User: The target is a phosphopantetheine-binding protein from Kitasatospora purpeofusca: MTETAATDTATATTAPVAPPWDATFEQLVREAVGQFPDGNELTMDLDFRSAGLDSLAVIELLTLVEETYGVVLPDELLTFETFATPGTLWATISGLTPEGH

The starting binder is a nanobody: QVQLVESGGGLVQAGGSLRLSCAASGSVSSLRWMGWYRQAPGKQRDFLAVIFSTGMELYADSVKGRFTISRDNAKNTAYLQMNSLKVEDTAVYYCAAEKRSRISEDYWGQGTQVTVSS

This is the structural model for those sequences.
């Protein structure tokens, strides 16, 4: 058992940092994690497993992300690394979508 | 048009083992994951495990360490090895698979009964 997320809730800062993702992605991830507190920031390095993203939620999130962003993740990206954090998931998705301007 | 046929269910004593098989046929060249769910009488269908074509395996916490999923891509067959079975594992076990192209299509088998006696 590894408790690597024990300090995350104590690190709130004074200035908001805009996330790299849009509000739609934020909502999808918050729903997939389920019990994620509304007051907590969804950070790029949040450990999904420690935050409560279980295996079924990974499958559901994969489908929702693909439907929402109109992508199909290639097999080689279907890895635990892709679903490790919001940052790794978003990097994977944004690498597959045309950049919006 | 994917058909899934489960086999290997039956009656087993608590502490025993069973191996379920799910053979896929039809347009099977693009099955992204195959997996197993179960449903006991009066309960919702429970996720157990899936295995992706790449070999990535996902398990429900309730069965980690007791159940192992595997896949033979040449036979388009998924297997669920169930060890240390408990009476509460009694259920109908369903094979499921996803065919993913532009849209996601889920396919389900008819189910196979597993009964664990004490």
């Amino acid at each position: 058992m590894t408790e690597t997320a024990a300090t995350d809730t104590a690190t709130a800062t004074t200035a908001p940092v805009a996330p790299p993702w849009d509000a739609t992605f934020e909502q999808l991830v918050r729903e997939a994690v389920g019990q994620f507190p509304d007051g907590n920031e969804l950070t790029m390095d949040l450990d999904f497993r420690s935050a409560g993203l279980d295996s079924l939620a990974v499958i559901e999130l994969l489908t929702l992300v693909e439907e929402t962003y109109g992508v199909v993740l290639p097999d080689e990206l279907l890895t635990f690394e892709t679903f490790a954090t919001p940052g790794t998931l978003w990097a994977t998705i944004s690498g597959l979508t045309p950049e919006g301007h | 048009q994917v058909q899934l046929v489960e086999s290997g269910g039956g009656l087993v004593q608590a502490g025993g083992s069973l191996r379920l098989s799910c053979a896929a046929s039809g347009s099977v060249s693009s099955l992204r994951w195959m997996g197993w769910y179960r449903q006991a009488p009066g309960k919702q269908r429970d996720f157990l495990a899936v295995i992706f074509s790449t070999g990535m395996e996902l398990y429900a916490d309730s069965v980690k360490g007791r159940f192992t999923i595997s896949r033979d891509n040449a036979k388009n067959t998924a297997y669920l090895q169930m060890n240390s079975l408990k009476v509460e594992d009694t259920a109908v076990y369903y094979c499921a698979a996803e065919k993913r192209s532009r849209i996601s299509e889920d396919y389900w088998g008819q189910g196979t009964q597993v009964t664990v006696s004490s």

Where do they meet?

Advisor: The binder covers a largely helical patch, where the target's hydrophobic Ile59, Leu62, Leu78 and Phe80 lie alongside its acidic Glu66 and Asp75. CDR2 supplies much of the contact. Numbering is sequential along each chain, not by an antibody scheme. All structures and outcomes here come from computation rather than measurement.

User: What do the binder mutations R32N, F52W, E57L and S101I do in the first round?

Advisor: Binder Arg32 and Phe52 rest against target Leu62 and Leu78, with Arg32 also forming a salt bridge to target Glu66. Binder Glu57 and Ser101 only graze the surface. The modelled interface deteriorates sharply, leaving no reliable pose. Lost charge pairing or crowding by tryptophan could be responsible.

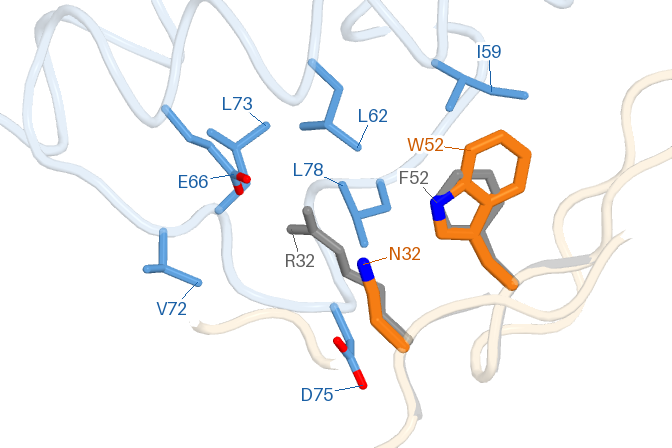
R32N and F52W are overlaid on the earlier pose, with old side chains gray, new ones orange and target residues, including Leu62, Glu66 and Leu78, blue. These views use one predicted model apiece and draw its polar contacts as dashes; the text goes by what most predictions agree on, which may be fewer bonds.

User: What about L58V alone?

Advisor: Leu58, in CDR2, nestles against target Ser55, Val58, Ile59 and Phe80. The variant is predicted to bind far more weakly than the parent, meaning the best design so far, and cannot be placed confidently. Valine is also hydrophobic, but probably too short to fill this space.

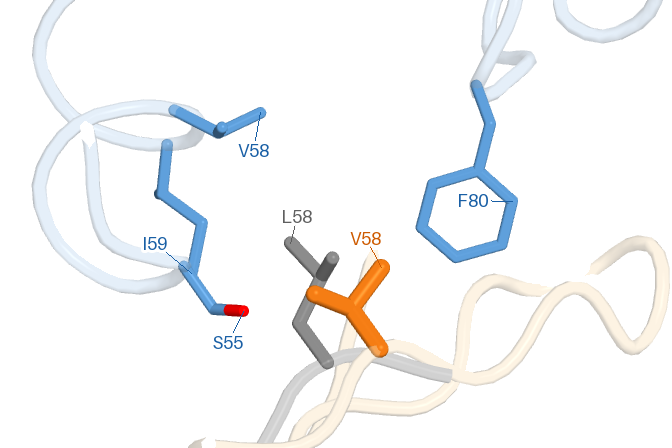
L58V is shown among target Ser55, Val58, Ile59 and Phe80.

User: And L31I, S53T, E98Q and S101G?

Advisor: Binder Leu31 has no stable contact, while Ser53 hydrogen-bonds to target Asp75. In CDR3, Glu98 and Ser101 brush target Thr63 and Val72, respectively. This combination outperforms the parent in silico and replaces it. Binder Thr53 keeps the hydrogen bond and Gly101 also skims target Glu66, but such small changes do not explain the gain.

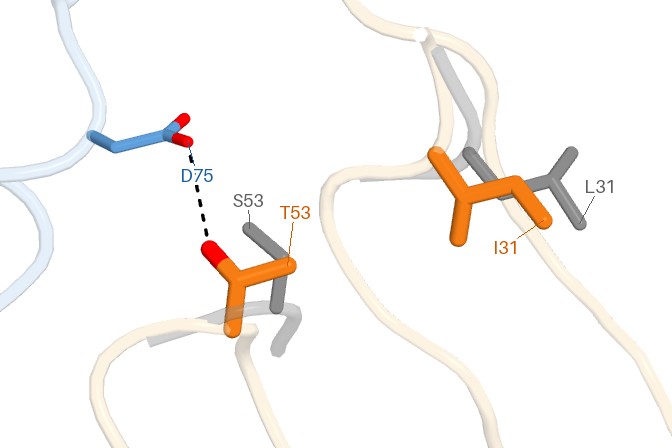
S53T and L31I appear with target Asp75.

User: How do V50S, M56T, L58F and R100H fare?

Advisor: Binder Val50 and Leu58 both touch target Ile59, and Met56 covers target Leu78, Thr79 and Phe80. In this parent, binder Arg100 meets target Val72 and pairs with Asp75. The mutations are expected to reduce affinity greatly. No dependable pose emerges, perhaps because several hydrophobic contacts are reshaped together.

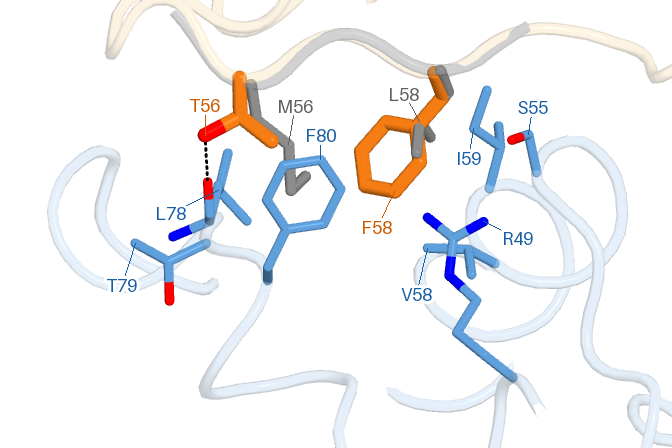
L58F and M56T are drawn with target residues including Ile59, Leu78 and Phe80.

User: What happens with W33Y, T54G, Q98D and G101L?

Advisor: Binder Trp33 leans on target Ile59, while Thr54 touches target Asp75 and hydrogen-bonds to the target's Leu78 backbone. Binder Gln98 and Gly101 make only glancing contacts. The variant underperforms badly in silico. Its Leu101 reaches target Ile59, but Tyr33 loses steady contact, Gly54 loses the hydrogen bond and Arg100 its salt bridge. Any of these losses might contribute.

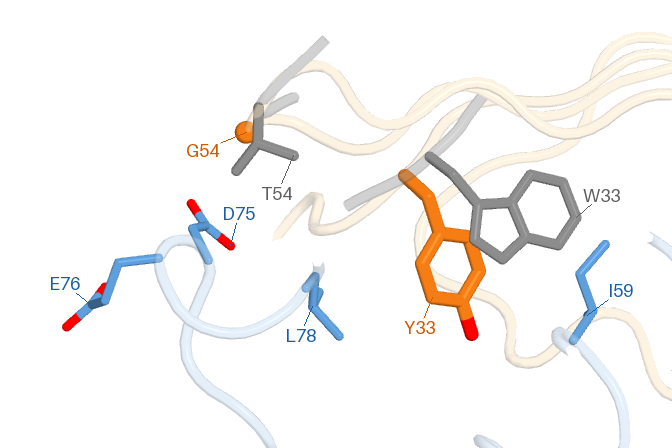
T54G and W33Y are shown with target Ile59, Asp75, Glu76 and Leu78.

User: And E105V?

Advisor: Glu105, in CDR3, has no lasting contact with the target. The modelled interface deteriorates severely, and the binder's placement becomes uncertain. The contacts offer no explanation, though an effect on loop shape is possible.

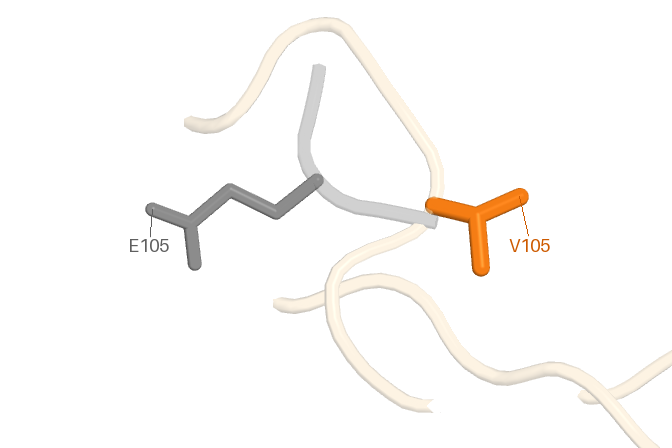
E105V is shown with no target residue close enough to draw.

User: What follows from T53R, R100Y, R102W and S104L?

Advisor: Binder Thr53 and Arg100 both engage target Asp75, Arg102 lies against target Gly70, and Ser104 skims target Thr63 and Glu67. Much weaker binding is predicted. Binder Tyr100 hydrogen-bonds to target Asp75, but Arg53 hardly reaches it and Trp102 finds no steady partner. Trading charged side chains for aromatic ones may suit this acidic edge poorly.

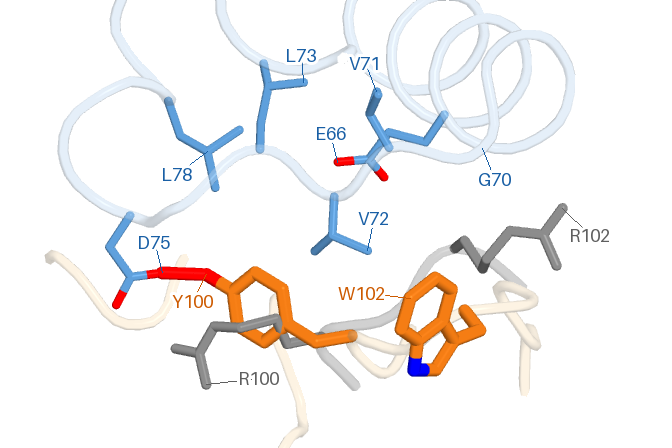
R100Y and R102W appear with target residues including Gly70, Val72 and Asp75.

User: How about V50W, T54V, R102S and I103L?

Advisor: Binder Val50 contacts target Ile59, and Thr54 bonds to the target's Leu78 backbone. In CDR3, Arg102 meets target Gly70 and Ile103 grazes target Glu67. This round heavily underperforms the parent in silico, with no trustworthy pose. Valine lacks threonine's hydroxyl and tryptophan may be too bulky, but neither effect is isolated.

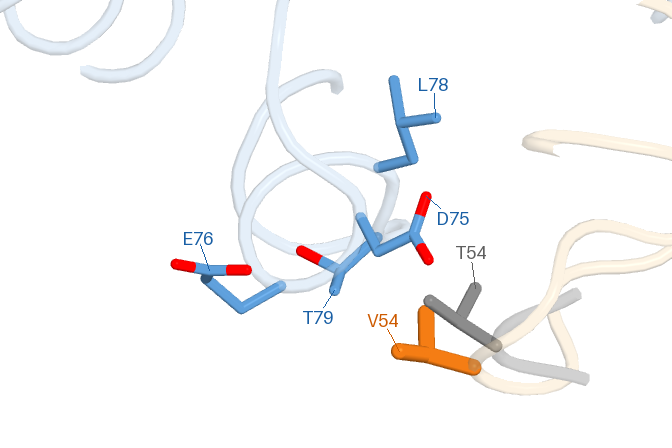
T54V is drawn beside target Asp75, Glu76, Leu78 and Thr79.

User: What does K99T do?

Advisor: Lys99, in CDR3, makes no consistent target contact. The mutation is expected to enhance affinity and is carried forward. Threonine makes no steady contact either, so the benefit may be indirect, perhaps through loop conformation.

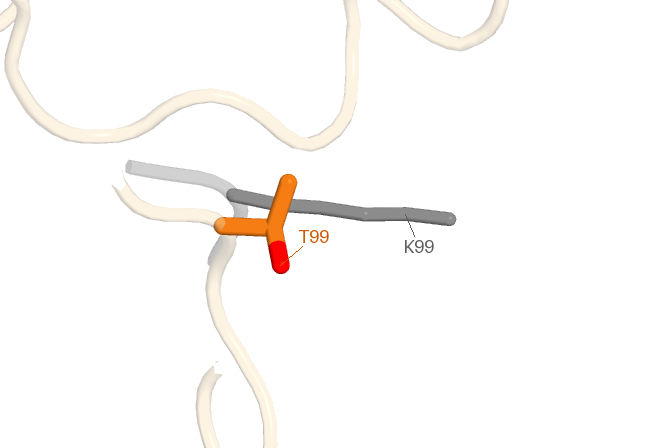
K99T appears with no target residue within drawing distance.

User: And I103P?

Advisor: Binder Ile103 only brushes target Glu67. The modelled interface improves, making this the new parent. Proline has no stable target contact, but it restricts the backbone and may hold CDR3 in a useful shape.

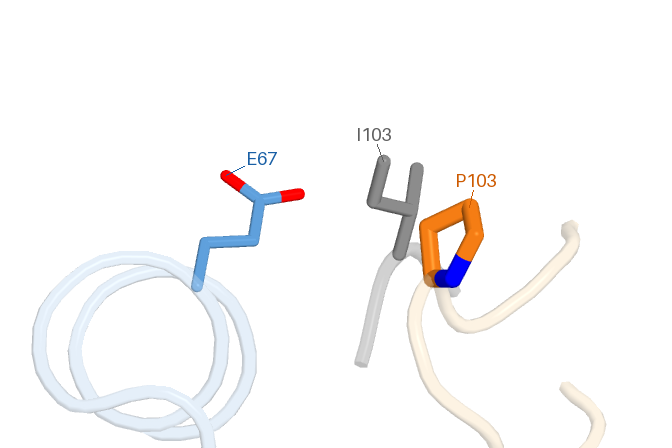
I103P is shown with target Glu67.

User: What about R102N?

Advisor: Binder Arg102 now hydrogen-bonds to the backbone of target Gly70 and lies along Gly70 and Val72. The variant is predicted to bind more weakly. Asparagine keeps none of these contacts, suggesting it lacks the reach.

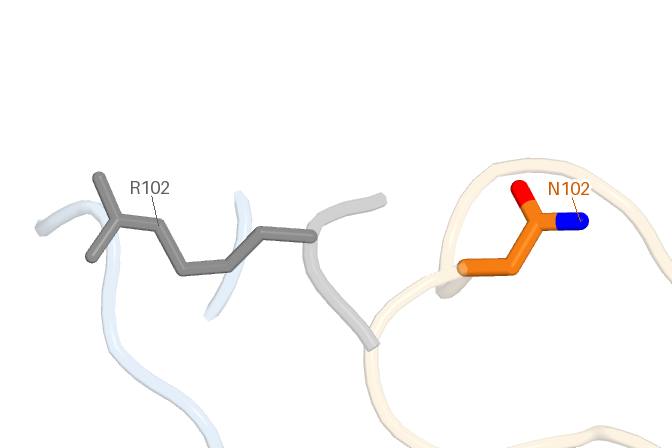
R102N is shown with the old binder overlaid on the new pose and no target residue near enough to draw.

User: How do V50L, L58V, Y59G and R100Y compare?

Advisor: Binder Val50 and Leu58 sit against target Ile59, Tyr59 hydrogen-bonds through its backbone to target Ser55, and Arg100 pairs with target Asp75. The modelled interface deteriorates greatly, and no pose is convincing. L58V alone did similar damage in an earlier parent, so it could be enough here.

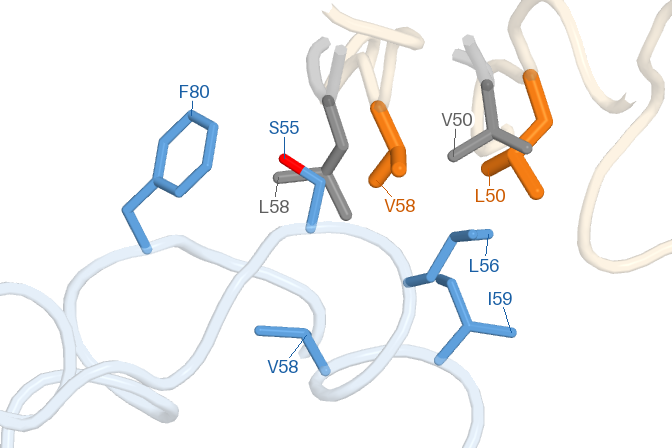
L58V and V50L appear among target Ser55, Leu56, Val58, Ile59 and Phe80.

User: And L58T?

Advisor: Binder Leu58 still spans target Ser55, Val58, Ile59 and Phe80. This mutation is expected to reduce affinity. Threonine touches only target Ser55, adding a hydrogen bond that apparently cannot replace leucine's hydrophobic coverage.

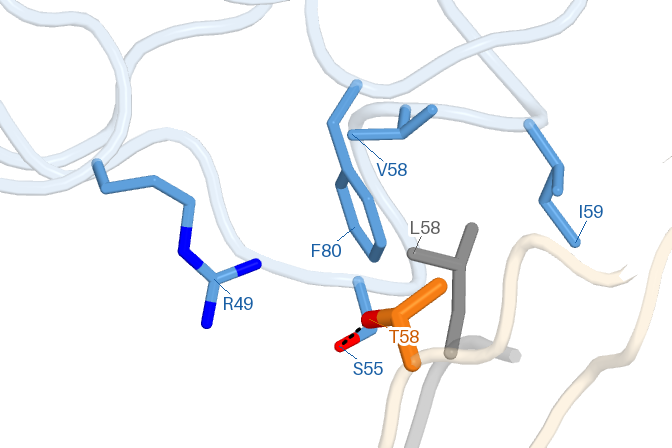
L58T is drawn with target Arg49, Ser55, Val58, Ile59 and Phe80.

User: What comes of T53H, Y59N, R100N and R102H?

Advisor: Binder Thr53 and Arg100 engage target Asp75, Tyr59 bonds to target Ser55, and Arg102 meets target Gly70 and Val72. The set underperforms in silico. Binder His53 and Asn59 preserve their hydrogen bonds, and His102 settles against target Glu66 and Gly70 through Val72. However, binder Asn100 loses the salt bridge and Arg32 leaves target Leu78, which may outweigh the new contacts.

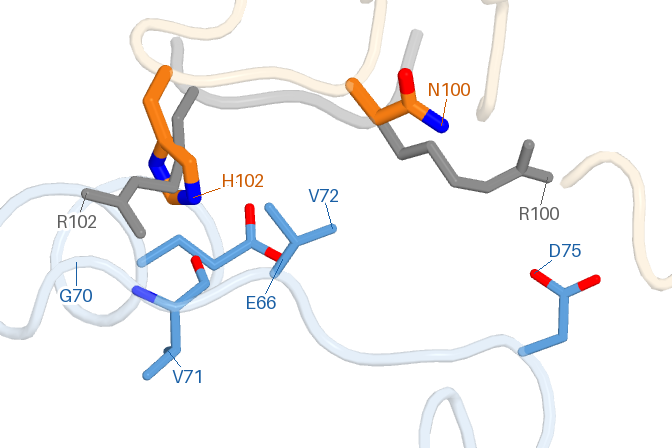
R102H and R100N are shown with target Glu66, Gly70, Val71, Val72 and Asp75.

User: What about E57R?

Advisor: Glu57, in CDR2, just skims target Phe80. Predicted binding is essentially unchanged, so the parent stays. Arginine makes the same faint contact, suggesting that charge matters little here.

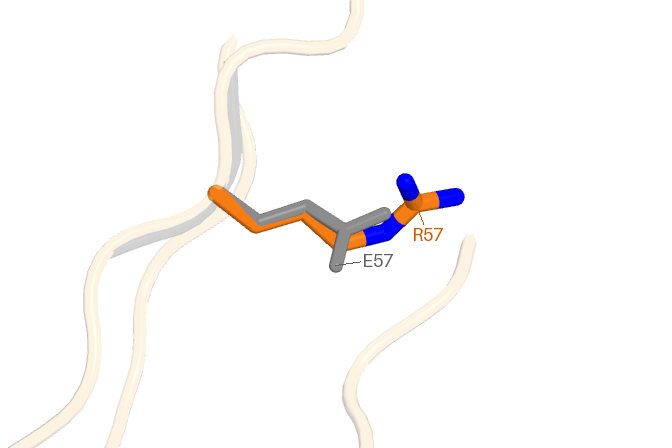
E57R appears without any target residue close enough to draw.

User: And G101L alone?

Advisor: Binder Gly101 lightly touches target Val72. The variant is predicted to bind much more weakly. Leucine finds no steady contact, while binder Arg102 loses target Gly70 and binder Arg32 loses target Leu78. A bulky residue here may distort the loop.

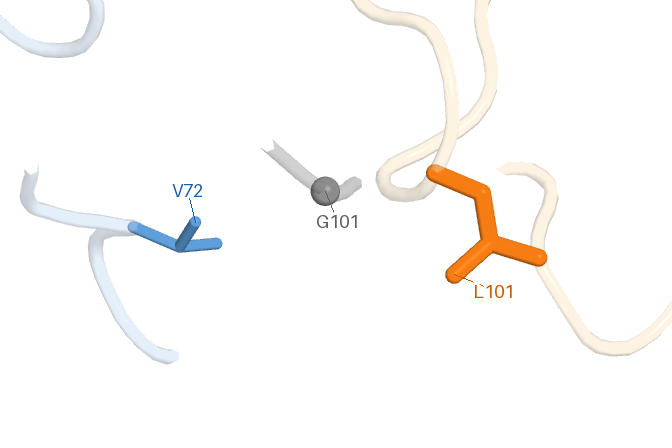
G101L is shown with target Val72.

User: Which design is best overall?

Advisor: The one carrying L31I, S53T, E98Q, K99T, S101G and I103P has a confidently modelled interface and is predicted to bind far more tightly than the start: QVQLVESGGGLVQAGGSLRLSCAASGSVSSIRWMGWYRQAPGKQRDFLAVIFTTGMELYADSVKGRFTISRDNAKNTAYLQMNSLKVEDTAVYYCAAQTRGRPSEDYWGQGTQVTVSS

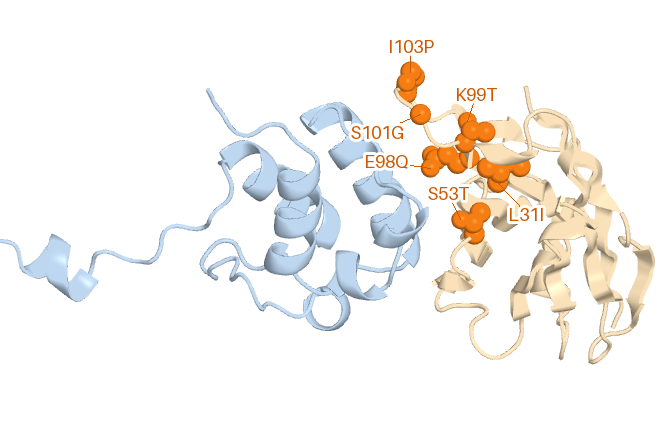
The whole final complex shows the target in pale blue and the binder in pale orange, with side chains that differ from the start as orange spheres.

User: What does this target want from a binder?

Advisor: The predictions favor a hydrophobic face, made of binder Trp33, Phe47, Val50, Phe52, Met56 and Leu58, over target Ile59, Leu62, Leu78 and Phe80. Of these, only binder Leu58 is tested alone, and it outperforms both valine and threonine in silico.

Around that face, they favor long, positive side chains: binder Arg32 for target Glu66, Arg100 for target Asp75, and Arg102 for the target's Gly70 backbone. Binder Thr53, Thr54 and Gln98 add hydrogen bonds to target Asp75, Leu78 and Thr63, respectively.

In CDR3, they favor Thr99, a small Gly101 and a rigid Pro103, despite little direct contact. They argue against shortening binder Leu58, swapping Arg102 for asparagine, or introducing the hydrophobic G101L or E105V, since even a residue that scarcely meets the target can matter greatly to predicted affinity.